# Redesigning a minibinder for a FlgN family protein

The target is a bacterial FlgN family protein: MIKNITDEMSSLVIKMKDLINSDIEDIKAARHEKLLDRNDDKQKYMDRIIELRKNLNDELVNKMQEGVDINTYRDDVDTLEQQLQELHILNAKLASIVLPIQQMYKDIVEELTSQSGGNIVEIKV

The starting minibinder is: NNNGVKKLVKAFQKLLAAAAKEIEKQDSSEAREKVVDKVLKKAKKFGKKLAKKEGFKLSEEFFEKLRSVLEILKELADEKAEEEAN

Predicted structure:
Amino acid sequence: MIKNITDEMSSLVIKMKDLINSDIEDIKAARHEKLLDRNDDKQKYMDRIIELRKNLNDELVNKMQEGVDINTYRDDVDTLEQQLQELHILNAKLASIVLPIQQMYKDIVEELTSQSGGNIVEIKV
Amino acid sequence: NNNGVKKLVKAFQKLLAAAAKEIEKQDSSEAREKVVDKVLKKAKKFGKKLAKKEGFKLSEEFFEKLRSVLEILKELADEKAEEEAN
């Protein structure tokens, strides 16, 4: 039970890292339109990780109540916690890259759309 | 109008792709920053021509944000070079 939960969570973390690294490669190649393509998969994997974390905590509590020494799971849990922290850092890095780029494109669309009502930007001509 | 906006966005996407490749070719952080400067100068000249052709004007604020994106691309290349050196 606990090993099945930690194995599935580790698999999802690897899949999430692959998606995030693919997003970073698309940014390096200026394929910014592809970033939205992976958002549904990323949300699905994140939702499952959150659910499994709750299940892991519940199962660890059950094992403690049964008198099992939960230190037998220590290495698996520590490895998973390290993987989750690495995923969090990688996702934060992606967000710090993506948000300025998305804001730049949003601003150009808004700026150009508003010009039908007058001049609000200057370009030397 | 919507078609002109799409053309401008695509043009800047292509410029960023070319910039990212040129930045990665450089062998120092200083050289990568010089590419950022050159690309921004080219972007201002090119952007004025394309925007005028499509009936738009681009603000200095837009070019400041474009520089911020170019600096992100430079930082990514700096990090990759530092990791390979270690």
């Amino acid at each position: 039970m606990i090993k099945n939960i930690t194995d599935e969570m580790s698999s999802l973390v690897i899949k999430m890292k692959d998606l995030i690294n693919s997003d970073i490669e698309d940014i390096k190649a200026a394929r910014h339109e592809k970033l939205l393509d992976r958002n549904d998969d990323k949300q699905k994997y994140m939702d499952r990780i959150i659910e499994l974390r709750k299940n892991l905590n519940d199962e660890l509590v059950n094992k403690m109540q049964e008198g099992v020494d939960i230190n037998t799971y220590r290495d698996d849990v520590d490895t998973l916690e390290q993987q989750l922290q690495e995923l969090h850092i990688l996702n934060a890095k992606l967000a710090s890259i993506v948000l300025p780029i998305q804001q730049m494109y949003k601003d150009i669309v808004e700026e150009l759309t508003s010009q039908s009502g007058g001049n609000i930007v200057e370009i030397k001509v | 109008n919507n078609n002109g906006v799409k053309k401008l966005v695509k043009a800047f996407q292509k410029l960023l792709a070319a910039a990212a490749k040129e930045i990665e070719k450089q062998d120092s952080s200083e050289a990568r920053e010089k590419v950022v400067d050159k690309v921004l100068k080219k972007a201002k000249k090119f952007g004025k021509k394309l925007a005028k052709k499509e009936g738009f004007k681009l603000s200095e604020e837009f070019f400041e944000k474009l520089r911020s994106v170019l600096e992100i691309l430079k930082e990514l290349a700096d990090e990759k070079a530092e990791e390979e050196a270690n």

Every structure and binding effect described here is computed, not measured.

## Step 1: S59T/N86D

S59T/N86D probably leaves the binder holding the target less tightly than its parent, the starting design. Binder loop residue S59 only grazes target E111, and the terminal N86 has no steady partner. The variant cannot be placed reliably, so contacts do not explain the loss.

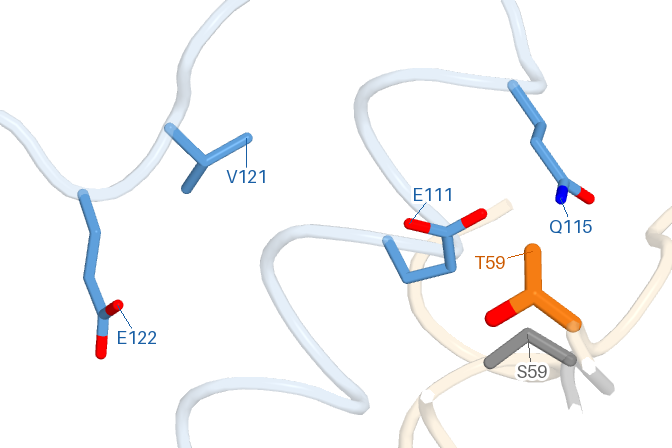
S59T near target E111 and Q115, with the old side chain in gray, the new one in orange and target residues in blue. Dashes in these pictures mark polar contacts in a single prediction; only those that persist from model to model count as bonds in the text.

## Step 2: K52V

Once K52V is in the sequence, predicted affinity is lower. Binder K52, in helix 2, makes no lasting target contact, and the variant's binding position is uncertain. Valine suits helices less well than lysine, so the cost may lie in the binder's own fold.

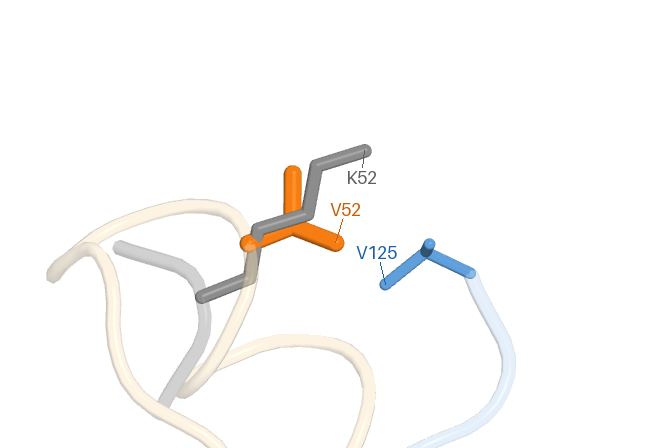
K52V, with the variant laid onto the parent's pose, near target V125.

## Step 3: L66V

With L66V, the binder is expected to hold the target less firmly. Binder L66, in helix 3, rests against target M104. No trustworthy complex emerges for the variant, but the shorter valine may fall short of that methionine.

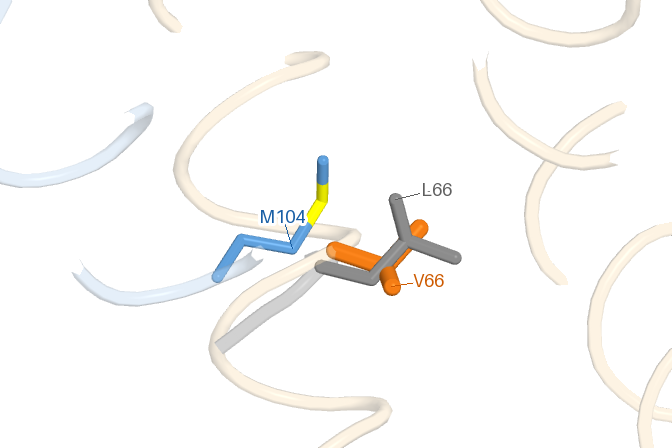
L66V beside target M104.

## Step 4: Q13L/A17L/K57H/L76Y

For the binder carrying Q13L/A17L/K57H/L76Y, computed association is less favorable than for the parent. The substitutions disturb much of the interface: binder Q13 lies against target Y105, A17 brushes target A29 and A30, K57 makes a backbone hydrogen bond to target Q115, and L76 meets target K28 and I97. With no dependable model of the variant, no single substitution can be blamed.

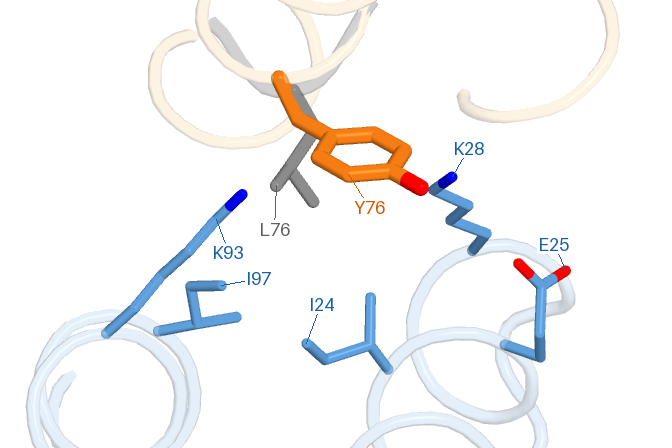
L76Y, with the variant laid onto the parent's pose, near target I24, K28 and I97.

## Step 5: V5L/F62V/V69I/A77K

Relative to the parent, predicted binding deteriorates with V5L/F62V/V69I/A77K. Binder V5, F62 and V69 cover a hydrophobic strip formed by target I101, M104, I108, V109 and L112, while binder A77 has no steady contact. Reshaping these side chains may spoil the fit, though the variant's placement is too uncertain to tell.

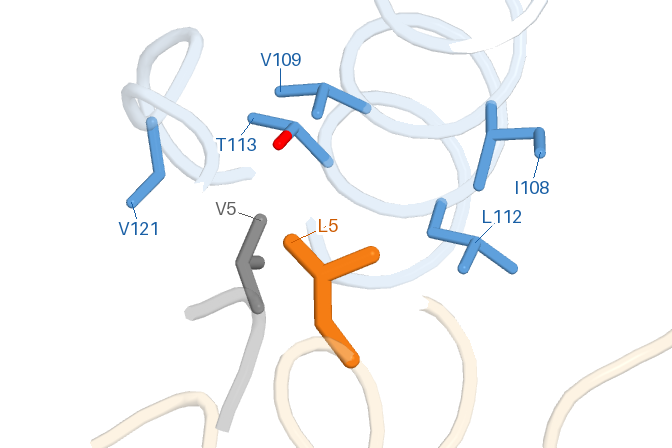
V5L near target I108, V109 and L112.

## Step 6: K57Y/L73Q

With K57Y/L73Q, modelled binding goes up, and this variant becomes the parent. Binder loop position 57 keeps its backbone hydrogen bond to target Q115. In helix 3, L73 only skims target I27, whereas the amide of Q73 hydrogen bonds to that residue's backbone. Binder L76 loses contact with target I97. The new bond may help, but neither substitution is tested alone.

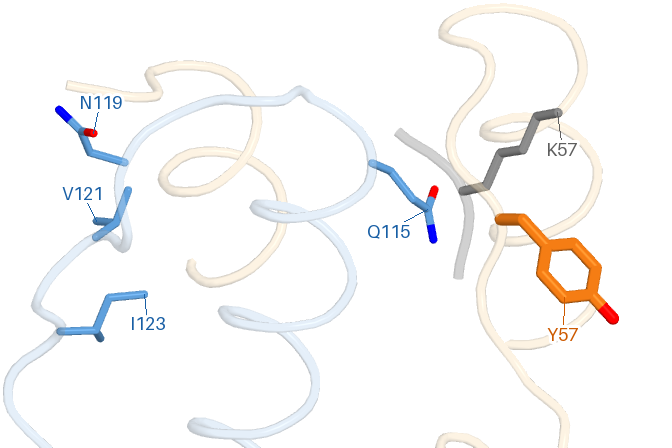
K57Y near target Q115, N119, V121 and I123.

## Step 7: V5A/A20M

V5A/A20M is predicted to leave the binder attached far less tightly. In helix 1, binder V5 nestles against target L112 and V121, and A20 lightly touches target K28, A29 and A30. Alanine may remove useful packing, or methionine may crowd its neighbors, but the variant yields no reliable structure to settle the matter.

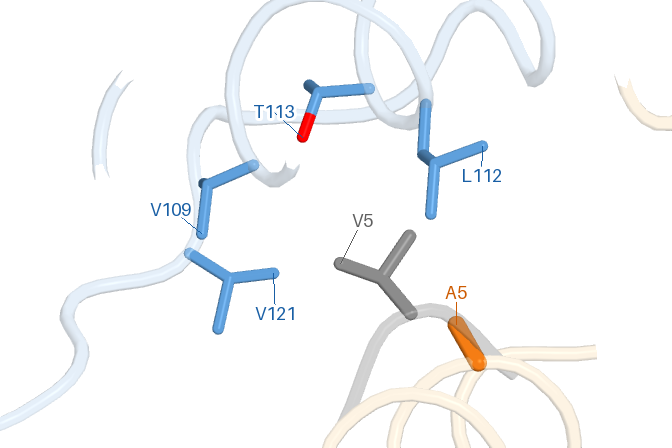
V5A, with the variant laid onto the parent's pose, near target V109, L112 and V121.

## Step 8: K6W/F56I

Once K6W/F56I is in place, expected affinity is much lower. Binder K6, in helix 1, leans on target V121, while the loop's F56 covers target L112, Q115 and S116. Both side chains change shape considerably, and without a credible bound arrangement the cause stays open.

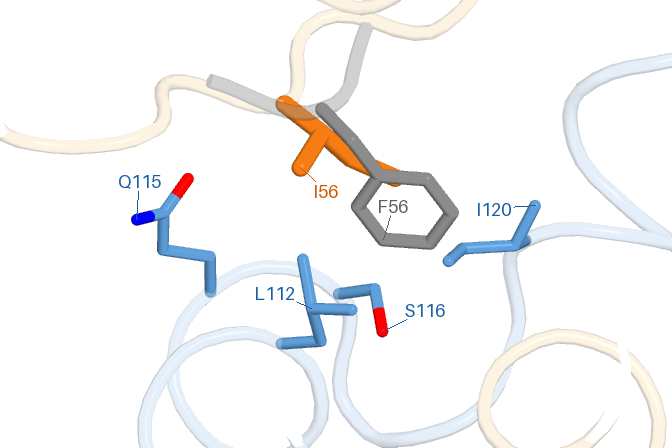
F56I near target L112, Q115 and S116.

## Step 9: A17K

With A17K, the modelled binder holds the target far more firmly and becomes the new parent. Binder A17, in helix 1, scarcely reaches target A30. Lysine lies along target loop residues A30 and R31 and forms a salt bridge with target E33, so both its length and its positive charge appear useful. Binder K6 and A20 also gain contact with target I123 and A29, respectively, and binder Q73 hydrogen bonds to the backbone of target K28.

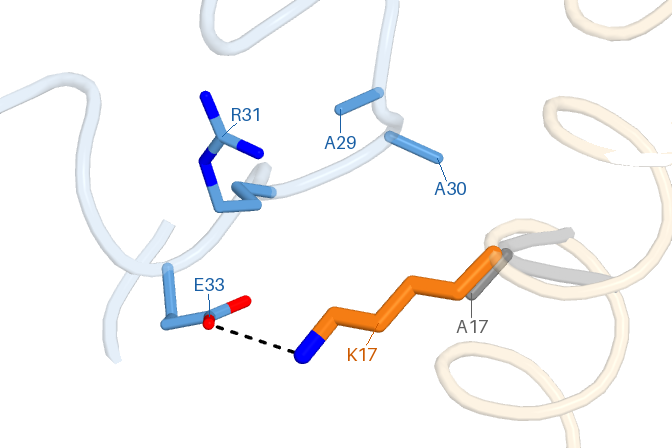
A17K beside target A29, A30, R31 and E33.

## Step 10: K25A

For the binder carrying K25A, predicted association is about on par with the parent, which is kept. Neither lysine nor alanine at this helix 1 position steadily touches the target. An added contact between binder I72 and target I97 brings no clear benefit.

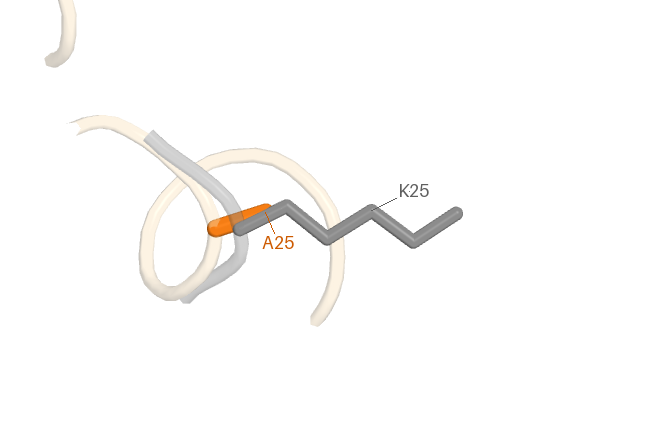
K25A, with no target residue close enough to be drawn.

## Step 11: G4L/Y57K

Computed binding is essentially unchanged by G4L/Y57K, so the parent stays. In helix 1, binder L4 reaches target L112, where glycine has no steady contact. Elsewhere, binder L16 and S59 gain contacts and K6 loses target I123. Binder position 57 retains its bond to target Q115, as one might expect of a backbone interaction.

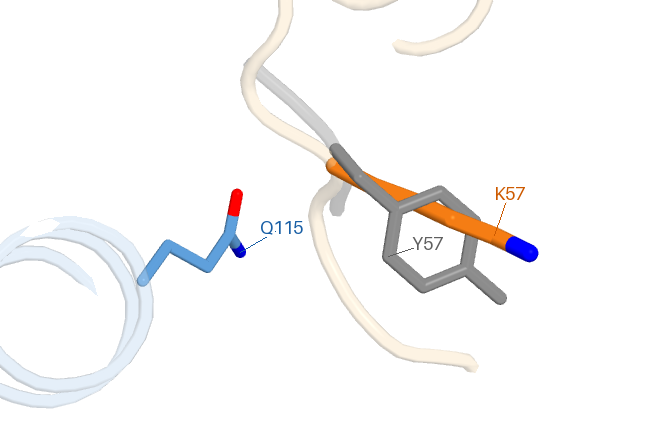
Y57K beside target Q115.

## Step 12: N2E/G4L

With N2E/G4L, predicted binding stays roughly put, and the parent is retained. Binder E2 keeps the contact N2 has with target V121 but loses its hydrogen bond to target S116. This time L4 finds no steady partner, suggesting that its reach to target L112 is marginal. Extra contacts from binder V5, L16 and S59 give no net gain.

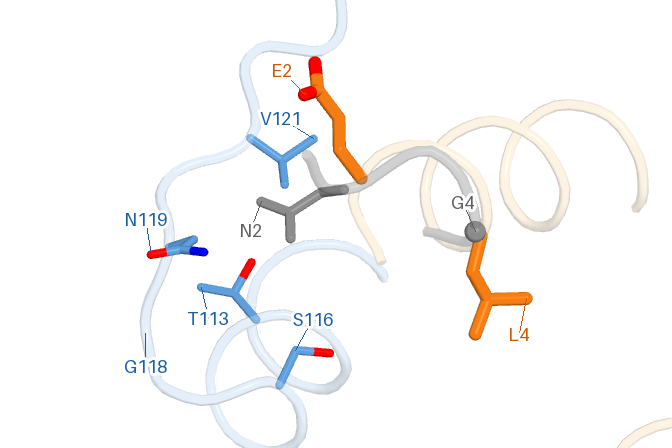
N2E/G4L near target T113, S116 and V121.

## Step 13: F46I/F56K/Y57K/K80E

F46I/F56K/Y57K/K80E is predicted to leave the binder gripping more tightly, and the whole set is carried forward. In helix 3, binder K80 has no steady partner, but E80 forms a salt bridge with target K28, making this charge reversal a plausible contributor. In the binder's loop, K56 keeps target L112 but gives up Q115 and S116, and K57 trades the bond to target Q115 for a faint touch on target E111. Binder position 46, in helix 2, stays out of the interface.

The rest of the binder adjusts too. Q13 gains a hydrogen bond to target Y105, and V5 and V9 pick up target V109 and I108. Binder Q73 loses its bonds to the target backbone, and K6 leaves target I123. No substitution can take sole credit.

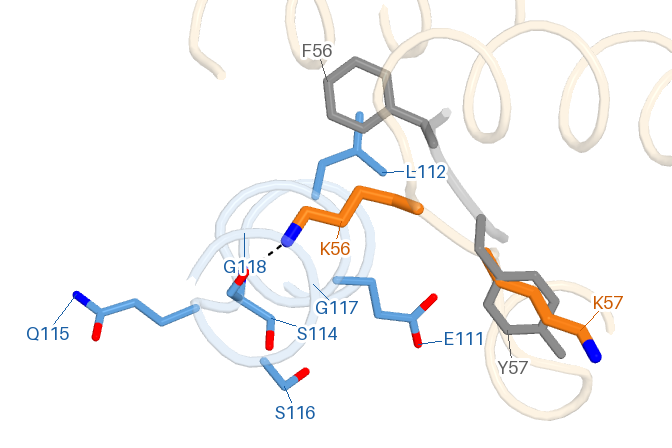
F56K/Y57K near target E111, L112, Q115 and S116.

## Step 14: K56F/Q73L

Once K56F/Q73L restores these starting residues, computed affinity is far lower. Binder F56 adds target S116 to the existing L112 contact, and L73 presses on target K28 and A30, which Q73 only brushes. Binder N1 and L76 also gain contacts. However, binder V9 and F12 lose target I108, and Q13 loses its hydrogen bond to target Y105. The local gains may come at the expense of seating helix 1.

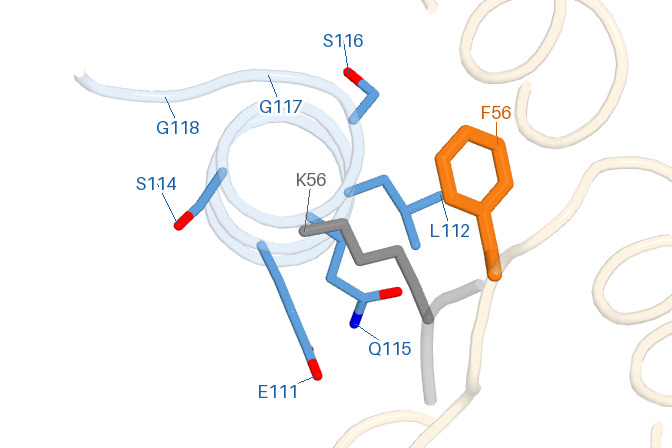
K56F near target L112, Q115 and S116.

## Step 15: G4W

With G4W, the binder is predicted to hold on less firmly. Binder G4 hardly touches target L112, while tryptophan rests against it and hydrogen bonds to target S116. Binder K56 and L58 gain contacts too. Yet binder L8 loses target L112, V9 loses target I108, and Q13 loses its bond to target Y105. Leucine seemed tolerable here in an earlier parent, but the larger ring may displace helix 1.

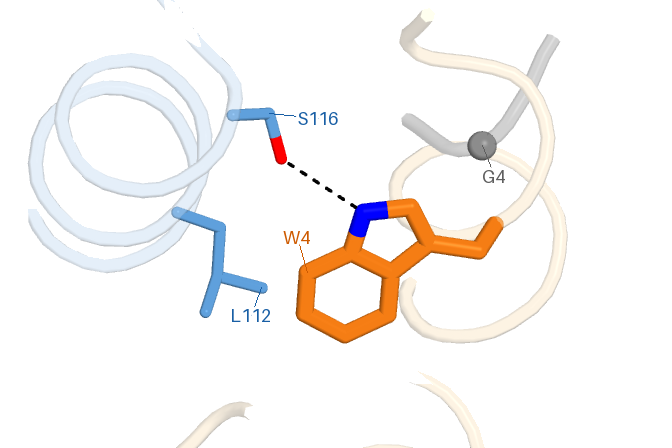
G4W beside target L112 and S116.

## Step 16: S59A

For the binder carrying S59A, modelled association is strongly disfavored relative to the parent. Binder S59 now holds target E111 through both backbone and side-chain hydrogen bonds. Alanine lacks the hydroxyl, and the variant has no well-defined docking position, suggesting that this serine anchors the loop.

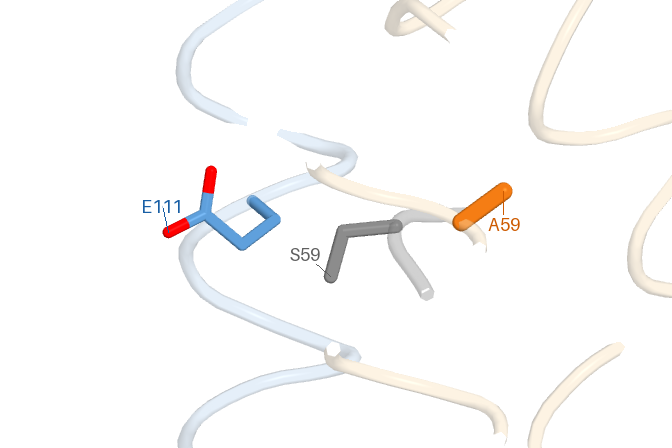
S59A beside target E111.

## Step 17: I72Y

Relative to the parent, predicted binding deteriorates sharply with I72Y. Binder I72, in helix 3, sits against target I97 and P100, while tyrosine touches target I27 and I97. Binder Q73 regains its bonds to the target backbone, but E79 loses its salt bridge to target K93, L76 leaves target I24, and Q13 loses its bond to target Y105. The ring may be too bulky to fit without shifting the binder.

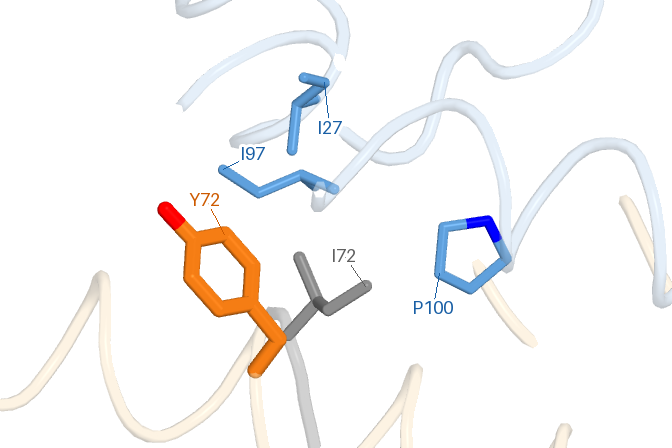
I72Y near target I27, I97 and P100.

## The best design

The best design comes from step 13 and is predicted to bind far better than the start, with a confidently modelled interface. Its net substitutions are A17K/F46I/F56K/L73Q/K80E, since position 57 returns to lysine.

Its sequence is: NNNGVKKLVKAFQKLLKAAAKEIEKQDSSEAREKVVDKVLKKAKKIGKKLAKKEGKKLSEEFFEKLRSVLEIQKELADEEAEEEAN

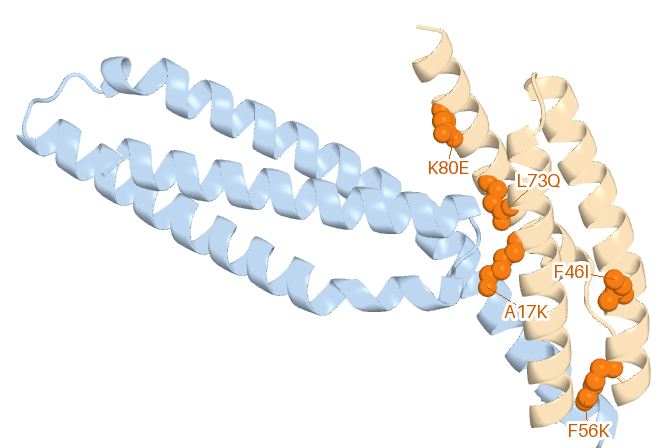
The final complex, with the target in pale blue, the binder in pale orange and side chains that differ from the start as orange spheres.

## What this target wants from a binder

The predictions favor a hydrophobic face along the target helix that runs through I97 to L112. Binder V5, L8, V9, F12 and L16 supply it from helix 1, and F62, L66, V69 and I72 from helix 3. Binder A20 and L76 extend the packing to target A29, I24 and K28.

Around that face, they favor complementary charges: lysines at binder positions 17 and 65 for target E33 and D107, and glutamates at 79 and 80 for target K93 and K28. Of these, only K17 is tested alone. They also favor serine at binder position 59 for target E111, and a fit that lets binder Q13 hydrogen bond to target Y105.

The predictions argue against shortening binder L66, removing the S59 hydroxyl, putting valine at 52, placing large aromatics at 4 or 72, and restoring F56 and L73 together in the final design. Extra local contacts appear to be a poor trade when they loosen the rest of the interface.